# Side-chain requirements for a nanobody against an iron transporter ATP-binding protein

A surface built largely from β-strands poses a mixed chemical problem: a binder must cover exposed nonpolar groups while satisfying backbone edges and scattered charges. Here the target is an Acetobacter iron complex transport system ATP-binding protein, possibly one domain of it, and the binder is a nanobody.

Target sequence: MKLRLEDCHVVRQNKTLLKSLYLSVRAGEVLAIIGPNGAGKSTLLRVMSGSVQPTCGTVWLDNRNMAEFSAIELARHRALLAQECITTARFSVHDLVGMGLTYTGKHLLRKKQNQIIASVLDRVGLTGFATRDVTTLSGGERQRAHLARVLAQLEGGMESRGAGVLLLDEPLAAQDLAHQKLIMECVLAYARQGGGIVLVLHDLNWAAACADNVAVLSQGGLHAQGKPVEVLNTRLLAEVFGVQSRNYVTHVGTGRPFIIPHDLMEQSSSRI

Starting nanobody: EVQLVESGGGLVQAGGSLRLSCVASGITIGDHSMAWYRQPPGNERDWVATILRVGTNYADSVKGRFTVSRDNAKNTLYLQMNSLEPEDTATYYCWDPKRRIWGQGTLVTVSS

Here is the predicted structure of the unmutated complex.
Amino acid sequence: MKLRLEDCHVVRQNKTLLKSLYLSVRAGEVLAIIGPNGAGKSTLLRVMSGSVQPTCGTVWLDNRNMAEFSAIELARHRALLAQECITTARFSVHDLVGMGLTYTGKHLLRKKQNQIIASVLDRVGLTGFATRDVTTLSGGERQRAHLARVLAQLEGGMESRGAGVLLLDEPLAAQDLAHQKLIMECVLAYARQGGGIVLVLHDLNWAAACADNVAVLSQGGLHAQGKPVEVLNTRLLAEVFGVQSRNYVTHVGTGRPFIIPHDLMEQSSSRI
Amino acid sequence: EVQLVESGGGLVQAGGSLRLSCVASGITIGDHSMAWYRQPPGNERDWVATILRVGTNYADSVKGRFTVSRDNAKNTLYLQMNSLEPEDTATYYCWDPKRRIWGQGTLVTVSS
């Protein structure tokens, strides 16, 4: 296993944020985390990254207790794209992405570092953006620049440690369909390199289409886990999301479930 | 009072099978996570498997050989252990993570 939570709790200011979590992701596996707002999804990613310590329980990274890793070691084994990244200073996009290599690229020649930066920018659809001031980017472009930074971090560790764990908090937010597809292609490409992937997704259809396993978080606890077809159905929508759907549908070409707004909106008269 | 009582342990030859049971009293086990652990002789307790309301998860050492299940009508957690190896010799415990309660354990001995 690349990453495993064993009996993880998080309590903050006498409020339980995460309850008794058992969750894992394997090398080459894509795990999607879904659930209603306030379920604890961002807290869960921060526990997985080591930026939040569980109140009790253990996080295992490459079969080693994560609490035993130094910050430099952690940077080589996993990277986190937070839901909202802080943009505090005027940097070029090249310099922002290069910050991902601060700890993981120290042993690399500068030529190699620049090759990594150019490669990850191209992969996230920011070809030719290297000299742009980060403050001039749209929200979607800035998020993709931060994704490039995270990918660069993991690439810098690839030679010494192999593929790590990629943790993404709503990476498709603020992206149009073309860029959503591009980002998911990047994610799946990293999984094919042996990376463990954890995605917090708002869109259940992207989770259904691309995840190997779906974990459903509700009120800080793990409600369900399994393959998309086992987890994503009308019962889940009703019990966890409070949404009635008329039908359970399976995509003919893939056998994977999908949810269409037409089945949610029932109250719409037929406006043929 | 809340209790977890394991049974079904014993002596078995390598390659054999056993089914462990954990009967819960004073609680309902079907609405939250439950787990199996094992303690090999002279060692720490190791996580074996977890069952959720929907879905299961296994330690790598037992995946494909062990199956966790539960019967809500009988308030009982099961561990089906197939293709047993000498390294599976341990005392097996059921665990309620919500209430943080252990069963008393059942010994499994796998002979070569």

All structures and binding changes are computational predictions, not measurements. Numbering is sequential along each chain, without an antibody scheme. Each step is compared with the parent, the best design so far.

## 1. p.Leu52Glu

Leu52, in the binder's CDR2, packs against target strand residues Leu222, Ala224 and Gln225. Glutamate is predicted to weaken binding greatly. No reliable complex emerges, probably because a carboxylate is costly to bury on this largely nonpolar patch.

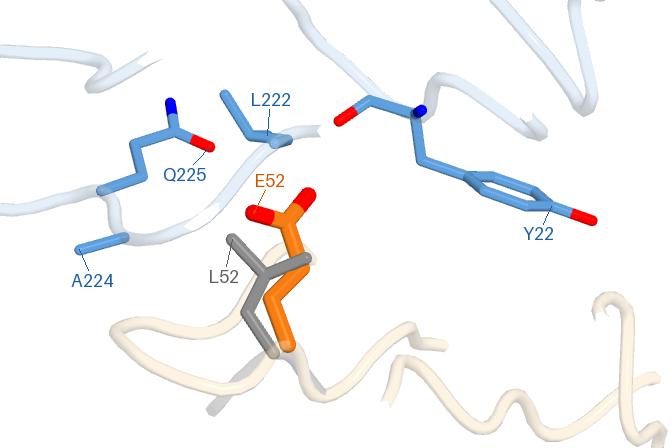
p.Leu52Glu overlaid on the parent's pose near target Leu222, Ala224 and Gln225, with the old side chain gray, the new one orange and target residues blue. In every panel, a dashed line is a polar contact in that particular model; some don't hold up in repeat predictions, and the text doesn't count them.

## 2. p.Trp95Tyr

CDR3 residue Trp95 hydrogen-bonds to target Tyr22. The mutation is computed to be favorable and is retained. Tyr95 instead packs against and hydrogen-bonds to target Asp7, while binder Trp47 gains contact with target Glu6. A phenolic hydroxyl plausibly suits the acidic neighbor.

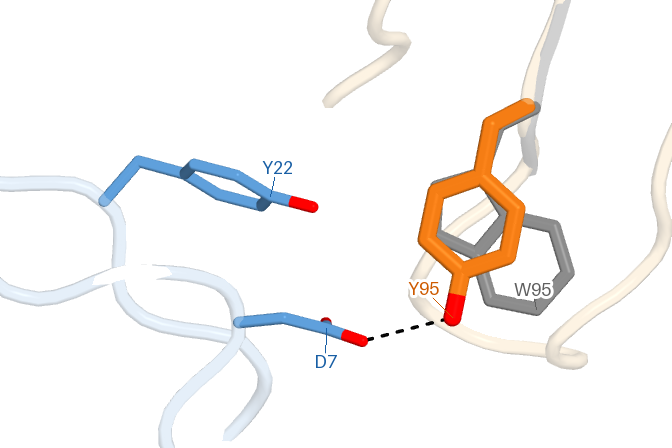
p.Trp95Tyr with target Asp7 and Tyr22.

## 3. p.Val54Ser + p.Arg100Thr

In CDR2, Val54 rests on target Ala224 and forms a backbone hydrogen bond with Gln225; CDR3's Arg100 now lies against target Cys56. The pair is predicted to be strongly deleterious. The binder cannot be placed confidently, and either smaller side chain could be responsible through lost packing.

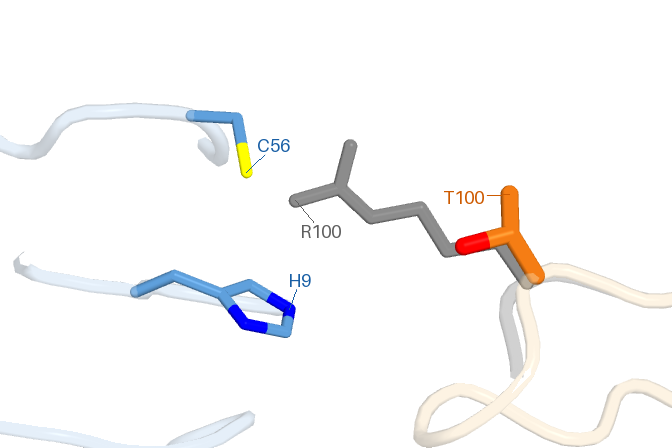
p.Arg100Thr overlaid on the parent's pose near target His9 and Cys56.

## 4. p.Leu52Ile

Binder Leu52 still covers target Leu222, Ala224 and Gln225. Its isomer is predicted to bind better and joins the parent. Ile52 keeps those partners, while target His223 gains packing from binder Arg53 and a backbone hydrogen bond with Val54; binder Lys63 stops packing on target Arg26. The β-branch may settle CDR2 along the target strand.

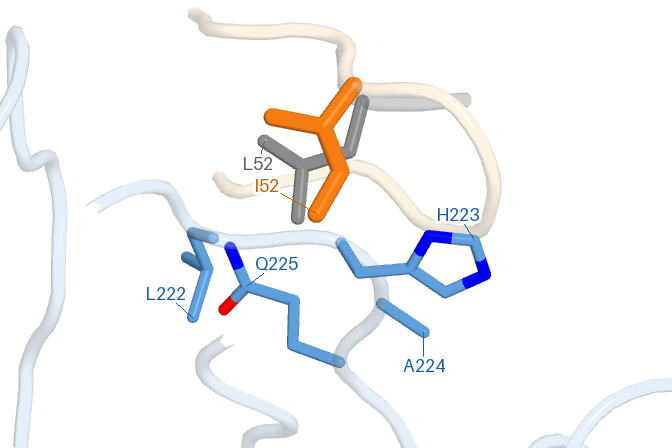
p.Leu52Ile with target residues Leu222 to Gln225.

## 5. p.Ala35Leu + p.Ile52His

CDR1 residue Ala35 grazes target Tyr22, and binder Ile52 occupies the target's Leu222 patch. Together the mutations are predicted to diminish binding sharply. No dependable pose results. Crowding by leucine or the polarity of histidine could each explain this.

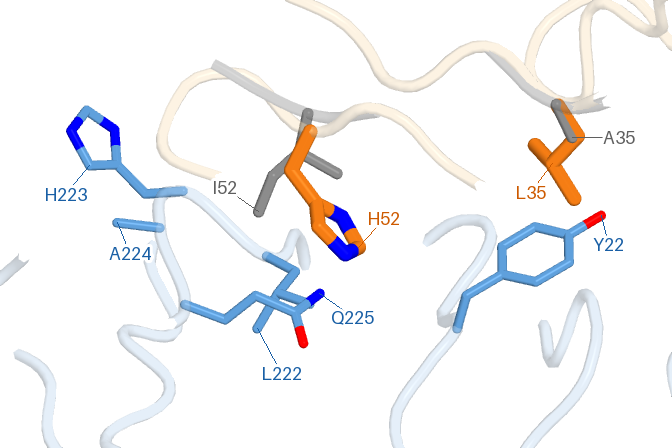
p.Ala35Leu + p.Ile52His overlaid on the parent's pose near target Tyr22, Leu222 and Ala224.

## 6. p.Ala35Val + p.Tyr95Thr

Binder Ala35 only brushes target Tyr22, whereas Tyr95 packs against and hydrogen-bonds to target Asp7. This variant is predicted to bind worse. Val35 packs on Tyr22, but Thr95 has no stable partner, and binder Val54 loses its bond to target His223. Threonine is probably too short to reach Asp7, although its effect is not isolated.

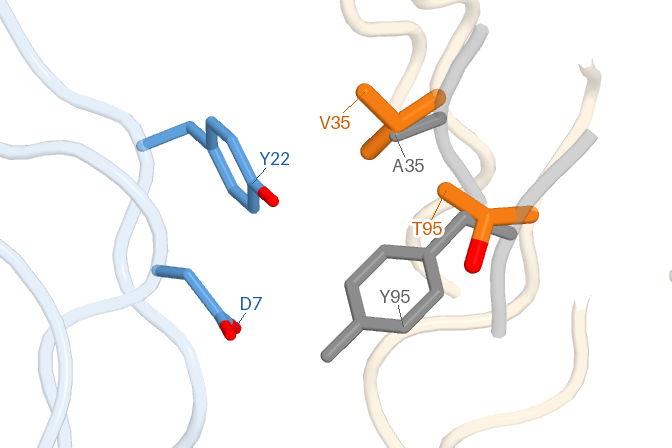
p.Ala35Val + p.Tyr95Thr with target Asp7 and Tyr22.

## 7. p.Ile52Trp

Binder Ile52 contacts target Leu222, Ala224 and Gln225. Tryptophan is computed to be highly unfavorable. It reaches target Tyr22 and keeps Leu222 and Gln225, but leaves Ala224. Binder Tyr37 and Asp60 lose packing on target Tyr22 and Met1, respectively, and the backbone bond to His223 disappears. The indole appears too bulky for the surrounding contacts to hold.

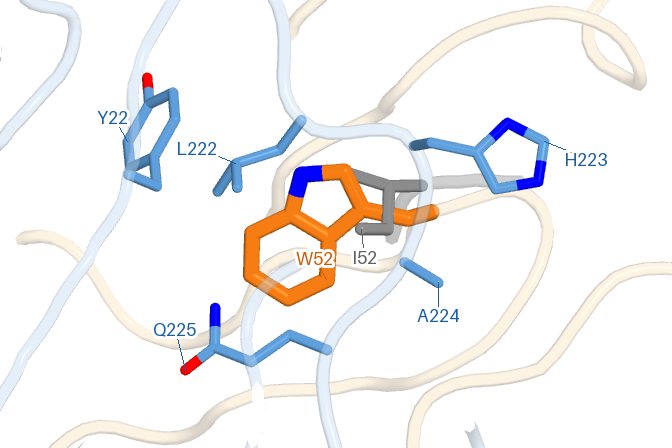
p.Ile52Trp with target Tyr22 and Leu222 to Gln225.

## 8. p.Gly55Lys + p.Pro97Leu

Gly55 in CDR2 skims target Gln225, and Pro97 in CDR3 sits against target Tyr22. The combination is predicted to weaken binding severely. Its placement is uncertain. Glycine and proline both shape loop backbones, so either replacement might distort a binding loop.

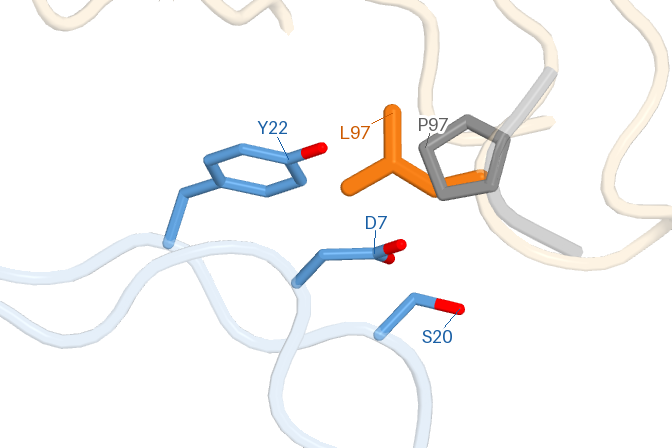
p.Pro97Leu overlaid on the parent's pose near target Asp7, Ser20 and Tyr22.

## 9. p.Ile52Arg

Arginine replaces binder Ile52 over target Leu222, Ala224 and Gln225. It is predicted to be markedly deleterious, and no credible complex forms. Alongside the glutamate result, this suggests that the patch rejects charge of either sign.

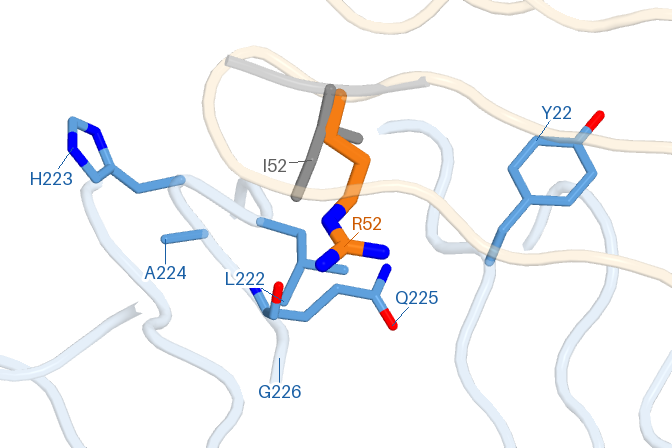
p.Ile52Arg overlaid on the parent's pose near target Tyr22, Leu222, Ala224 and Gln225.

## 10. p.Val54Arg

Binder Val54 packs on target Ala224, with backbone bonds to His223 and Gln225. The arginine variant is predicted to bind far worse. It lacks a trustworthy pose; a long, charged side chain may be hard to seat beside the paired backbones, despite the nearby target Glu239.

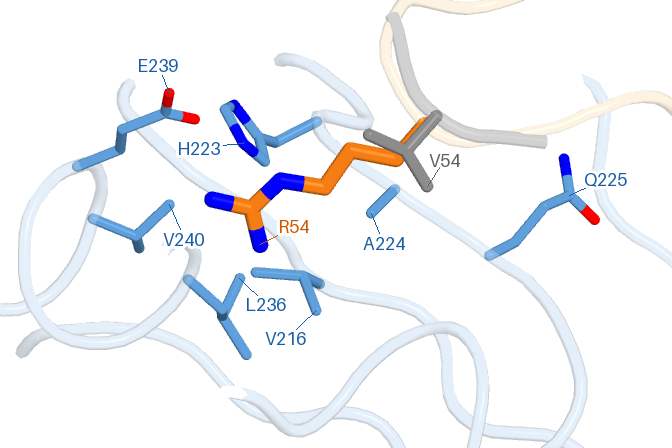
p.Val54Arg overlaid on the parent's pose near target His223, Ala224, Gln225 and Glu239.

## 11. p.Ser33Leu + p.Val54Phe

CDR1 residue Ser33 makes no persistent contact, while binder Val54 lies along target His223 to Gln225. The pair is predicted to boost binding, and both mutations carry forward. Leu33 packs on target Ser20 and Tyr22. Phe54 covers target His223, Ala224 and helical Arg235, keeping the backbone bond to Gln225 but not His223. Binder Tyr37, Arg53 and Tyr95 lose some packing. Added nonpolar coverage likely outweighs these losses, but neither mutation can be credited alone.

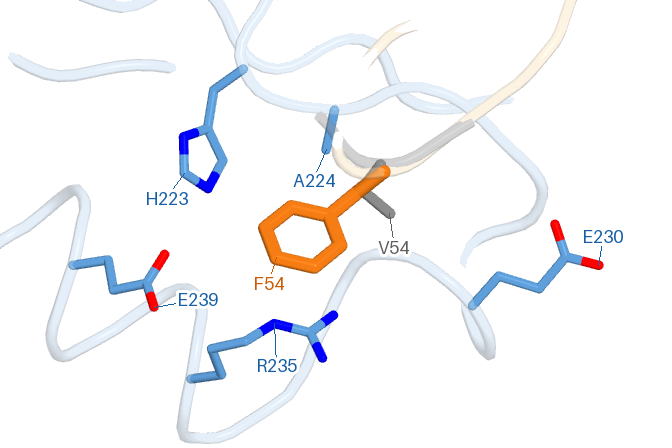
p.Val54Phe with target His223, Ala224, Arg235 and Glu239.

## 12. p.Pro97Asp

Binder Pro97 packs against target Tyr22. Aspartate is computed to be very unfavorable, leaving the binding mode unresolved. It removes a rigid, nonpolar ring and may bring negative charge too near target Asp7.

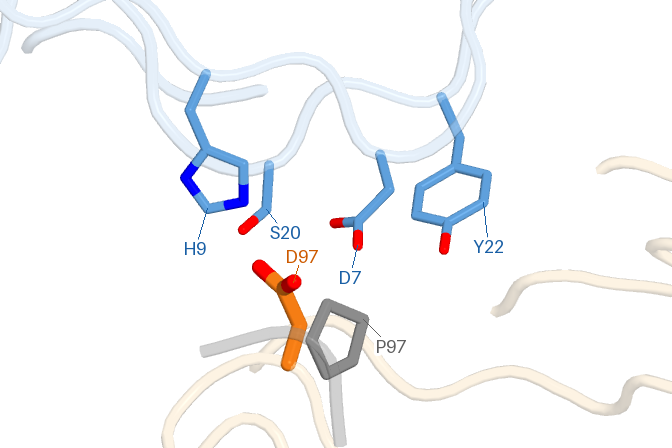
p.Pro97Asp overlaid on the parent's pose near target Asp7, Ser20 and Tyr22.

## 13. p.Phe54Tyr + p.Tyr58Gln

Binder Phe54 covers target His223, Ala224 and Arg235; CDR2's Tyr58 hydrogen-bonds through its backbone to target Arg26. The pair is predicted to be neutral, so the parent stands. Tyr54 adds hydrogen bonds to target Glu239 and the His223 backbone, and Gln58 preserves the Arg26 bond. The extra contacts bring no evident gain, perhaps because desolvation or the change at 58 offsets them.

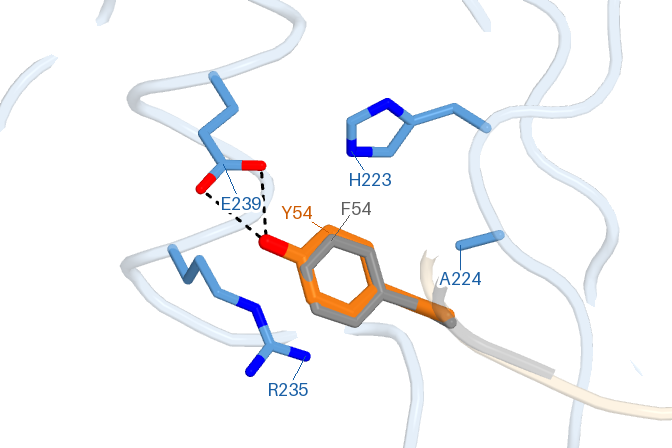
p.Phe54Tyr with target His223, Ala224, Arg235 and Glu239.

## 14. p.Gly55Lys

Binder Gly55, at the edge of target Gln225, now changes alone. Lysine is predicted to diminish binding drastically, with no confident placement. The turn may need glycine's flexibility or lack room for a side chain. This mutation could account for step 8, leaving leucine at 97 unassessed.

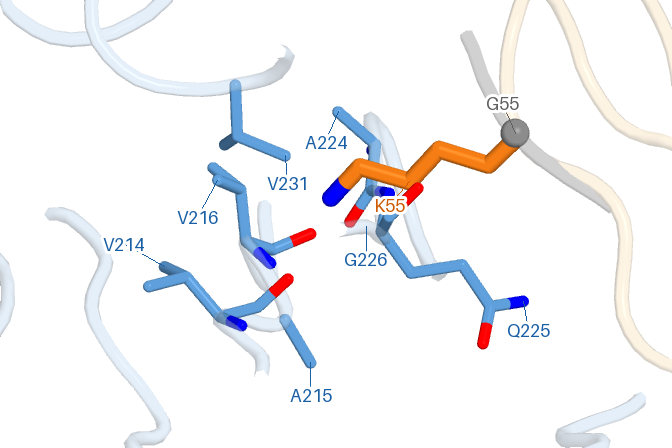
p.Gly55Lys overlaid on the parent's pose near target Val216, Ala224, Gln225 and Gly226.

## 15. p.Phe54Asp

The ring of binder Phe54 spans target His223, Ala224 and Arg235. Aspartate is predicted to be severely deleterious, and no convincing pose remains. Lost nonpolar coverage and repulsion from target Glu239 may outweigh any attraction to Arg235.

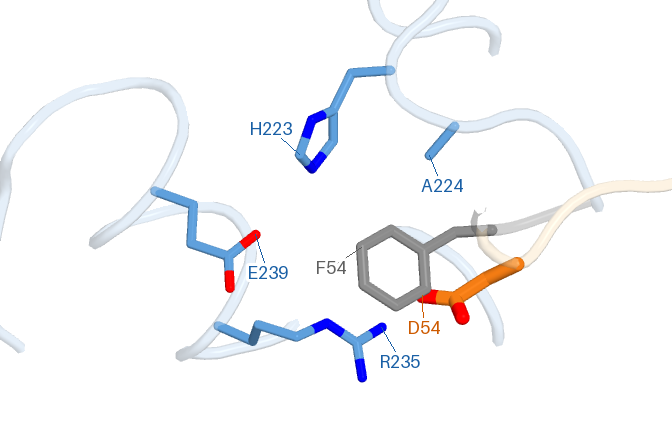
p.Phe54Asp overlaid on the parent's pose near target His223, Ala224, Arg235 and Glu239.

## 16. p.Asn57Tyr + p.Lys98Leu

Asn57 in CDR2 hydrogen-bonds to target Ser24, while Lys98 in CDR3 only just reaches target Ser20. This variant is predicted to bind much worse and cannot be positioned reliably. A bulky ring displacing the Ser24 bond is a plausible cause, but leucine may also contribute.

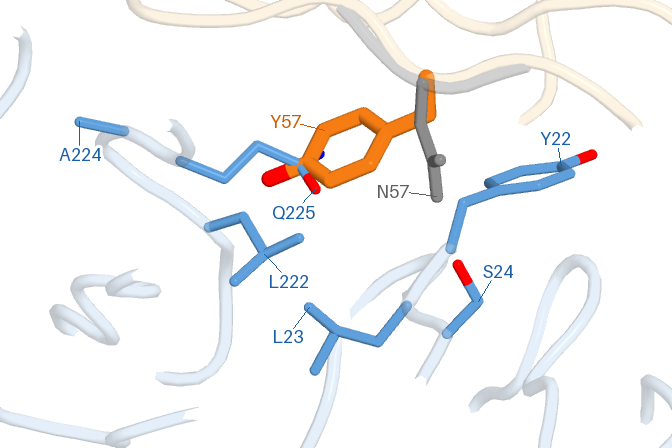
p.Asn57Tyr overlaid on the parent's pose near target Tyr22, Ser24 and Leu222.

## 17. p.Leu33Ile

Binder Leu33 rests against target Ser20 and Tyr22. The swap is predicted to be neutral and is not adopted. Ile33 keeps both contacts, and binder Tyr95 regains packing on target Asp7. This position seems indifferent to where the side chain branches.

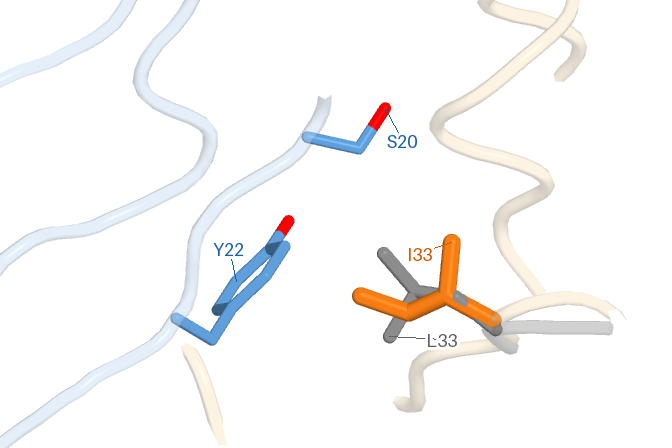
p.Leu33Ile with target Ser20 and Tyr22.

## Final design and target preferences

The best design, from step 11, carries p.Ser33Leu + p.Leu52Ile + p.Val54Phe + p.Trp95Tyr. It is predicted to bind far better than the starting nanobody, with a confidently modelled interface.

Final nanobody: EVQLVESGGGLVQAGGSLRLSCVASGITIGDHLMAWYRQPPGNERDWVATIIRFGTNYADSVKGRFTVSRDNAKNTLYLQMNSLEPEDTATYYCYDPKRRIWGQGTLVTVSS

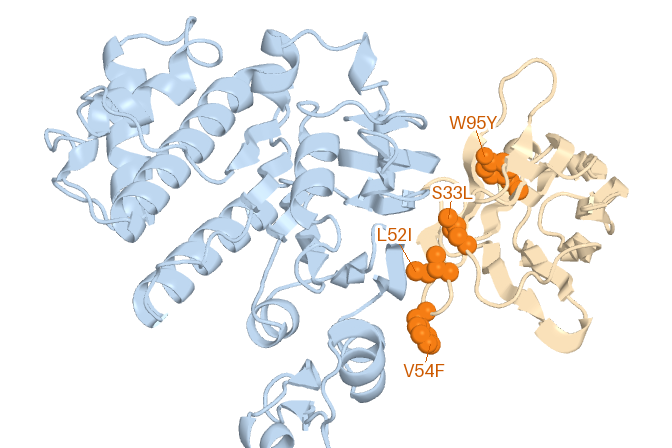
The final complex, with the target pale blue, the binder pale orange and side chains that differ from the start as orange spheres.

The predictions favor covering two target regions. The first centers on Tyr22, which is surrounded by binder Leu33, Tyr37, Trp47, Thr50 and Pro97. Leucine and isoleucine serve equally at 33, proline is preferred to aspartate at 97, and tyrosine at 95 supplies a hydrogen bond to target Asp7.

The second is the target strand from Leu222 to Gln225. Here the predictions favor a medium-sized aliphatic residue at binder position 52, ideally isoleucine, and glycine at 55. The best designs carry phenylalanine or tyrosine at 54, with the backbone bonded to target Gln225.

Polar contacts complete the modelled interface, though their individual worth is untested: binder Tyr37 bonds to target Glu6 and Asn57 to Ser24, while binder Arg53 and Asp60 form salt bridges with target Glu239 and Arg26, respectively.

The predictions disfavor charge at binder positions 52 and 54, tryptophan at 52, lysine at 55 and aspartate at 97. Around both regions, close nonpolar fit appears to matter more than an extra charge or hydrogen bond.